Researcher: The target is the archaeal molybdenum cofactor biosynthesis protein MoaE: MIALRRTRIDVEAVLDTVRRQDAGAVAVFLGTVRADPGVRALDYEVFGPMARAKLREVADAARARFGVLAMSIVHRLGHVPLGEDAVVIACSAPHRAAAFEACAWTMDEVKRIVPIWKSELPPSPAKARARKRRKDRAGPRRPRASPPRRG

The starting nanobody, numbered sequentially, is: QVQLQESGGGLVQAGGSLRLSCTASGRTFDINWYGWFRQAPGKEREFVATVFTIDGSTDYADSVKGRFTISRDNAKNTVYLQMNSLKPEDTAVYYCAAKVAEPDSDFDNRLYWGQGTQVTVSS

Here is the predicted structure of the unmutated complex.
């Protein structure tokens, strides 16, 4: 299963998609929204339809590289509250080593090549409301949740 | 840390062509995606085109396939949108965007936006 969803991810349903009679292991990675300073939630968006195609490329590369039997990647879009899952990666393999290695590698590749980005929503509701109102006119909200980074 | 500046917008008759440019400055070596979006008055912003900086793969919205071409010049940190066979429905503010890779640090993955350039296609 390769999916982009705007609703809470059903982790049990994702795991069921990778169960195989010839699999001795199922590995799962849950990317969850953590409570960092200045972060109330995350907002995930994509560059058009290529994001799903890049997710499939990552999954196919993981199968070829690690010999996994099945792979599913589900990424949530939109507003993701603290403690909720932003991404679920599940894979099955004959033995556990390939399953764990494929999961870890797959998450790194999703971050590297898939056109999904995140914005931190600040603790100030006034700024969050102002940015959400402006999204329809000028583009996405300007992220101000992190301190200015050094260049 | 990344600034984007669009240029090349203007008024053109239906059936005409325009070429938009977007020049990136600042920490541009971390950019892995460039994209073009557009927003017409009273409508939501919509995706137009994207290019992956590592392998050059591209993608387009169905409404512009075959008419628009995204390309880039890595040496100049510039991305282009060639717009051919323009229609009145292409009238919008066009925004350049750039995605930086998601590091596991205090600097989150960011989408940087240009200020936009107006494209007006007259009947």
């Amino acid at each position: 299963m390769i999916a982009l969803r705007r609703t809470r991810i059903d982790v049990e349903a994702v795991l069921d998609t990778v169960r195989r009679q010839d699999a001795g292991a199922v590995a799962v990675f849950l990317g969850t929204v953590r409570a960092d300073p200045g972060v109330r939630a995350l907002d995930y968006e994509v560059f058009g339809p290529m994001a799903r195609a890049k997710l499939r490329e990552v999954a196919d590369a993981a199968r070829a590289r690690f010999g996994v039997l099945a792979m599913s990647i589900v990424h949530r879009l939109g507003h993701v509250p603290l403690g909720e899952d932003a991404v679920v990666i599940a894979c099955s393999a004959p033995h556990r080593a390939a399953a764990f290695e494929a999961c870890a590698w797959t998450m790194d590749e999703v971050k590297r090549i898939v056109p999904i980005w995140k914005s931190e929503l600040p603790p100030s509701p006034a700024k969050a409301r102002a940015r959400k109102r402006r999204k329809d006119r000028a583009g996405p909200r300007r992220p101000r949740a992190s301190p200015p980074r050094r260049g | 840390q990344v600034q984007l500046q669009e240029s090349g917008g203007g008024l053109v008759q239906a059936g005409g062509s325009l070429r938009l440019s977007c020049t990136a400055s600042g920490r541009t070596f971390d950019i892995n995606w460039y994209g073009w979006f557009r927003q017409a008055p009273g409508k939501e912003r919509e995706f137009v085109a994207t290019v992956f900086t590592i392998d050059g793969s591209t993608d387009y919205a169905d409404s512009v396939k075959g008419r628009f071409t995204i390309s880039r010049d890595n040496a100049k940190n510039t991305v282009y949108l060639q717009m051919n066979s323009l229609k009145p429905e292409d009238t919008a503010v066009y925004y350049c965007a750039a995605k930086v890779a998601e590091p596991d640090s205090d600097f989150d993955n960011r989408l940087y936006w240009g200020q936009g350039t107006q494209v007006t296609v007259s009947s």

Modeller: All structures and outcomes here are computed, so they reflect predictions rather than measured affinities.

Researcher: What does E102→D do in the nanobody's CDR3?

Modeller: It is predicted to be beneficial and is carried forward. The shorter acid keeps the backbone hydrogen bond to target K111 and adds a salt bridge to target K118. The pose also shifts, and binder D104 and D108 gain hydrogen bonds to target R34 and Y44, so the benefit may be spread along the loop.

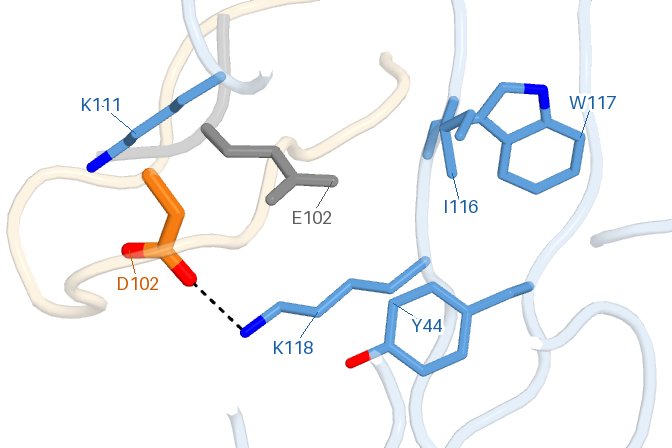
E102→D near target K111 and K118, with the old side chain gray, the new one orange and target residues blue. Dashes in these pictures mark polar contacts in a single prediction; only those that persist from model to model count as bonds in the text.

Researcher: And R110→S, also in CDR3?

Modeller: Predicted affinity decreases sharply. Arginine forms a salt bridge with target E120, though it lies near the like-charged K118. Serine may be too small and polar here, but the variant has no reliable pose, so the cause is uncertain.

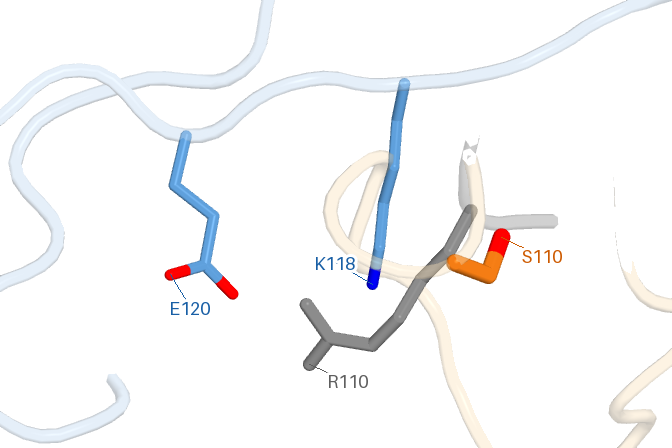
R110→S overlaid on the earlier pose, with target K118 and E120.

Researcher: What about G35→E/A97→V, in CDR1 and CDR3?

Modeller: The pair is predicted to be deleterious. Neither original residue touches the target consistently. Glutamate now rests against target W117, while valine makes no lasting contact. The pose moves, and binder K99 loses its contacts with target K111 and P115. Neither mutation can be blamed individually.

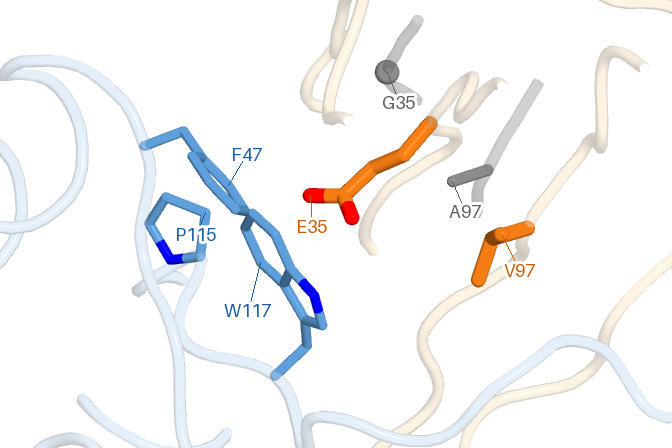
G35→E/A97→V with target F47, P115 and W117.

Researcher: How does F107→Y fare in CDR3?

Modeller: It is predicted to be strongly deleterious, with no dependable pose. Phenylalanine nestles among target F29, G31, T32, V87 and M107. That largely nonpolar pocket plausibly lacks room or a partner for an added hydroxyl.

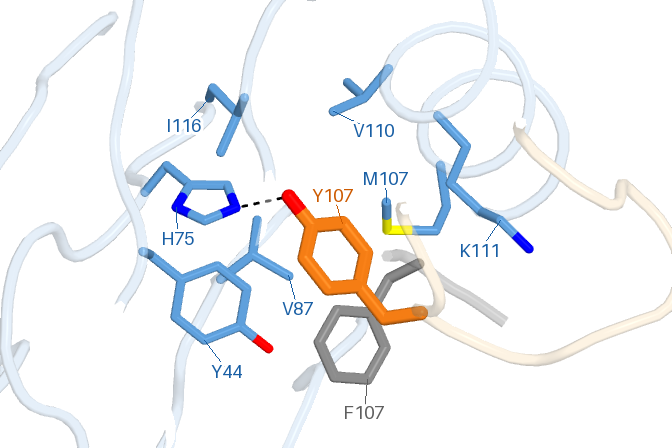
F107→Y with target residues including V87, M107 and K111.

Researcher: What happens with K99→F in the same loop?

Modeller: Predicted affinity falls steeply. Lysine hydrogen-bonds to the backbone of target K111 and V114 and lies against P115 and W117. A rigid ring may not fit that space, although the model cannot place this variant with confidence.

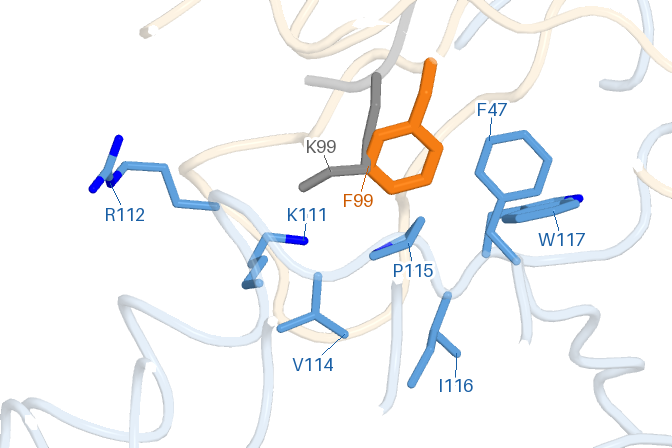
K99→F with target K111, V114, P115 and W117.

Researcher: And W33→S in CDR1?

Modeller: Here there is a large decrease in predicted affinity. Tryptophan covers target M50 and P115 and hydrogen-bonds to the backbone of I113, whereas serine only grazes target W117. The pose shifts, and binder D102 loses its salt bridge to target K118, suggesting that the ring helps seat the whole nanobody.

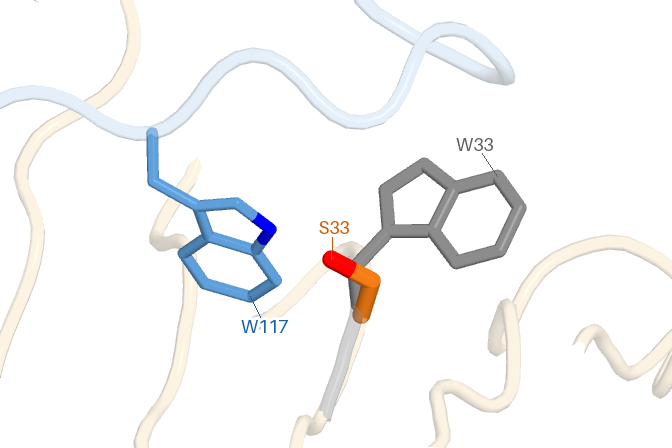
W33→S near target W117, with the old binder overlaid on the new pose.

Researcher: What about W33→L?

Modeller: It is predicted to be deleterious, though less so than serine. Leucine touches target F47 and P115 in a shifted pose but cannot make the hydrogen bond to I113. Nonpolar bulk seems to replace only part of what tryptophan supplies.

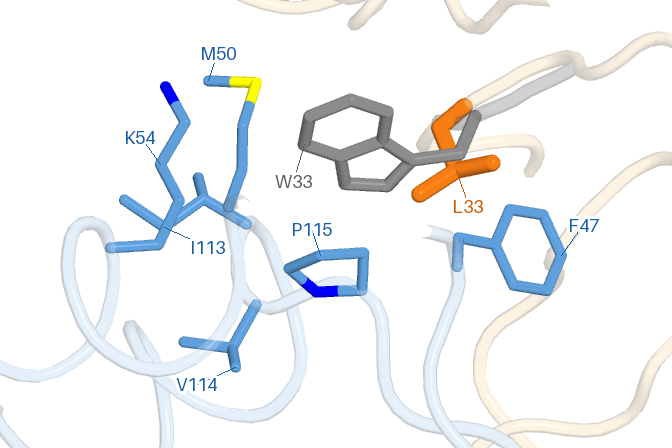
W33→L with target F47, M50, I113 and P115.

Researcher: How does K99→I compare with the best design so far?

Modeller: Predicted affinity increases, and the mutation is kept. Isoleucine gives up lysine's hydrogen bonds but still sits against target P115 and W117, while binder R110 gains packing against target K118. This nonpolar patch apparently suits an uncharged aliphatic chain better than a lysine or an aromatic ring.

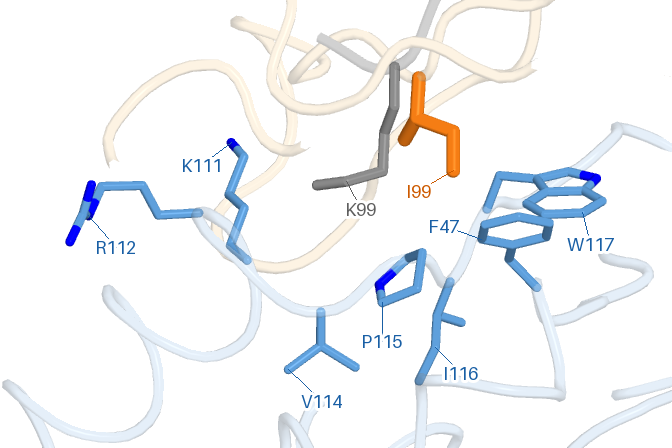
K99→I with target K111, V114, P115 and W117.

Researcher: What does D104→Y do in CDR3?

Modeller: It is predicted to be neutral, so aspartate stays. The pose shifts, but the backbone hydrogen bond to target R34 survives. The salt bridge to R34 disappears along with an unfavorable approach to target D36, and those changes may cancel.

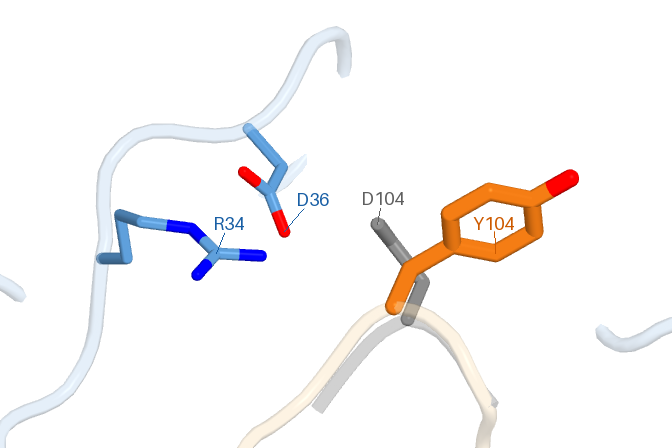
D104→Y with target R34 and D36.

Researcher: And N32→L/T50→V, in CDR1 and CDR2?

Modeller: Together they decrease predicted affinity. Position 32 trades a hydrogen bond to the backbone of target K111 for packing against R112. Position 50 keeps target M50 but loses target F47. As the pose moves, binder W33 also loses its hydrogen bond to target I113. Either mutation, or both, could be responsible.

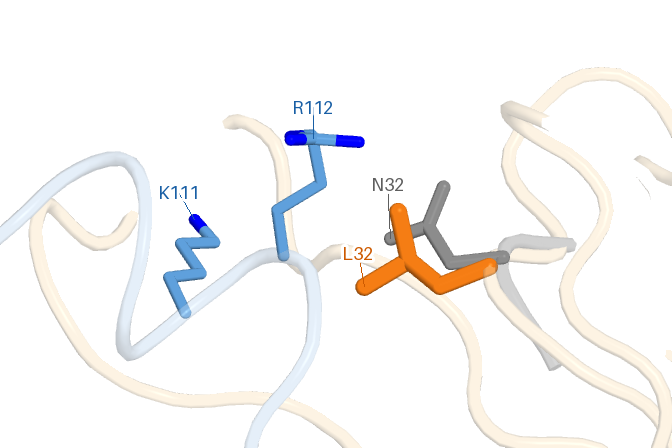
N32→L near target K111 and R112, with the old binder overlaid on the new pose.

Researcher: What about D104→E?

Modeller: Predicted affinity is essentially unchanged, and the mutation is not kept. Like tyrosine, glutamate retains only the backbone hydrogen bond to target R34, so the side chain seems to matter little here.

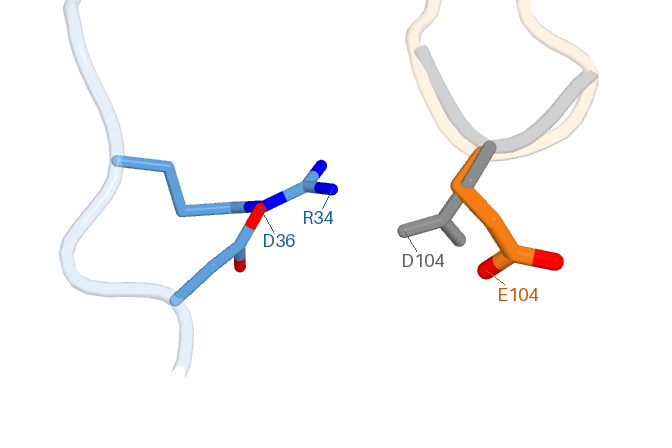
D104→E with target R34 and D36.

Researcher: How does Y34→M/R110→V fare, in CDR1 and CDR3?

Modeller: The pair is predicted to be beneficial, and both are carried forward. Tyrosine has no stable target contact, and methionine only brushes target F47. Valine still packs against target K118, shedding both the charge repulsion there and the salt bridge to E120. That bridge thus looks dispensable, and valine may offer nonpolar contact that serine cannot. The credit cannot be divided between the two mutations.

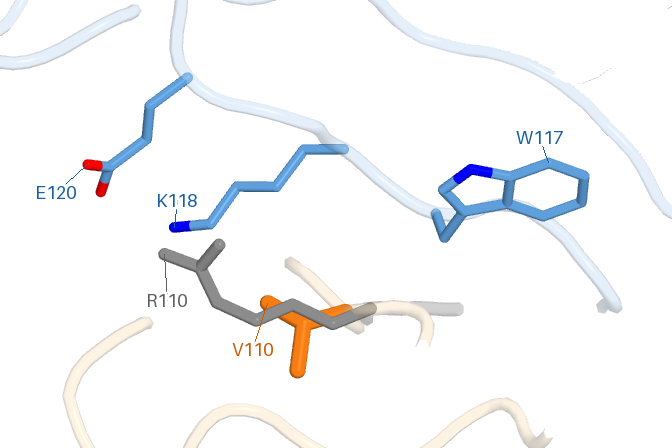
R110→V with target W117, K118 and E120.

Researcher: What happens with D108→L in CDR3?

Modeller: It is predicted to be highly deleterious. Aspartate hydrogen-bonds to target Y44 and forms a salt bridge with K118. Leucine touches both, plus target L42, but makes neither polar bond. Binder D104 also loses its salt bridge to target R34. Extra packing seems a poor substitute for a well-placed carboxylate.

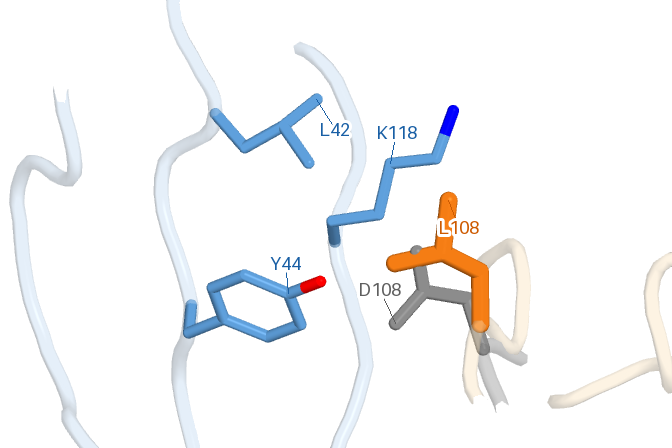
D108→L with target L42, Y44 and K118.

Researcher: And D59→I in CDR2?

Modeller: Predicted affinity decreases. Aspartate lies against target P49 and M50 and hydrogen-bonds to the M50 backbone, while isoleucine keeps only the packing against M50. The pose shifts, and binder framework F47 loses touch with target G48. The hydrogen bond probably steadies this edge of the interface.

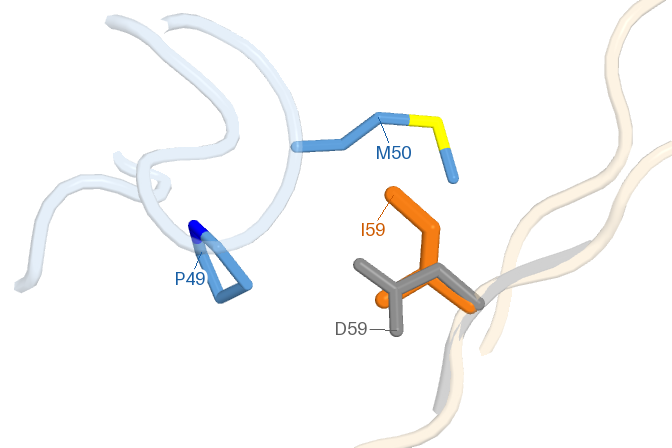
D59→I near target P49 and M50, with the old binder overlaid on the new pose.

Researcher: What does I99→M do?

Modeller: It increases predicted affinity and is kept. Methionine meets the same target residues as isoleucine, F47, P115 and W117, so its own contacts do not explain the gain. Its flexibility may let neighbors settle: binder Y95, A101 and W113 gain packing against target P147, K111 and W117, respectively, although binder N32 and N109 each lose a hydrogen bond.

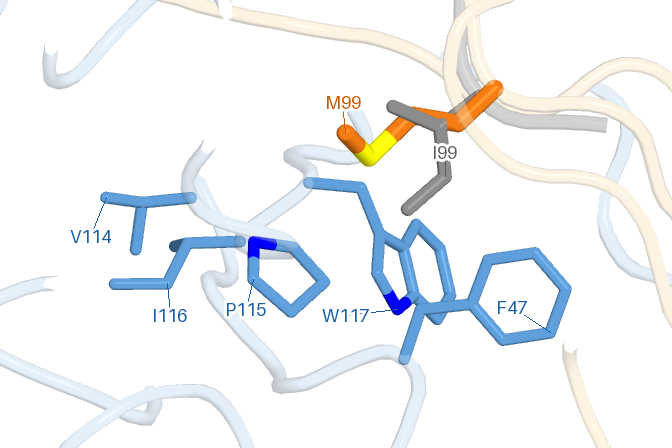
I99→M with target F47, P115 and W117.

Researcher: Which design is best overall?

Modeller: The one carrying Y34→M/K99→M/E102→D/R110→V. Its interface is modelled with confidence, and its predicted affinity is far above the starting design's.

Its sequence is: QVQLQESGGGLVQAGGSLRLSCTASGRTFDINWMGWFRQAPGKEREFVATVFTIDGSTDYADSVKGRFTISRDNAKNTVYLQMNSLKPEDTAVYYCAAMVADPDSDFDNVLYWGQGTQVTVSS

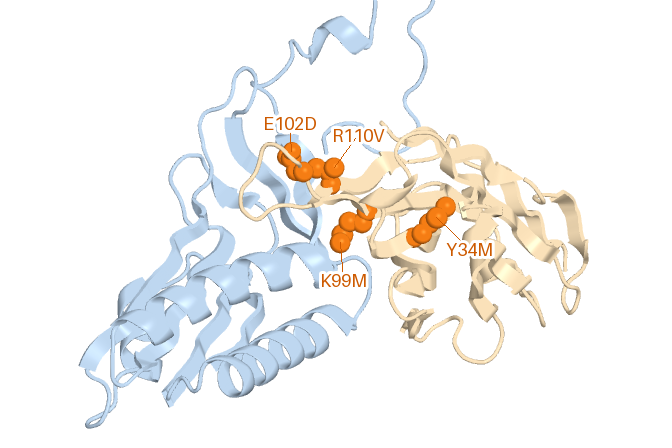
The final complex, with the target pale blue, the binder pale orange and side chains that differ from the start as orange spheres.

Researcher: What does this target want from a binder?

Modeller: The predictions favor nonpolar contact around target F47, M50, P115 and W117, supplied by tryptophan at binder position 33 and an aliphatic chain, preferably methionine, at 99. They favor phenylalanine at binder 107, in the pocket by target F29, V87 and M107. They also favor aspartates at binder 102 and 108 facing target K118, and at 59 facing the target M50 backbone. Valine suits binder 110, at least alongside M34, and 104 tolerates varied side chains.

The predictions disfavor shrinking binder W33, an aromatic ring at 99, a hydroxyl on the ring at 107, serine at 110, and trading the polar bonds of D59 or D108 for nonpolar packing.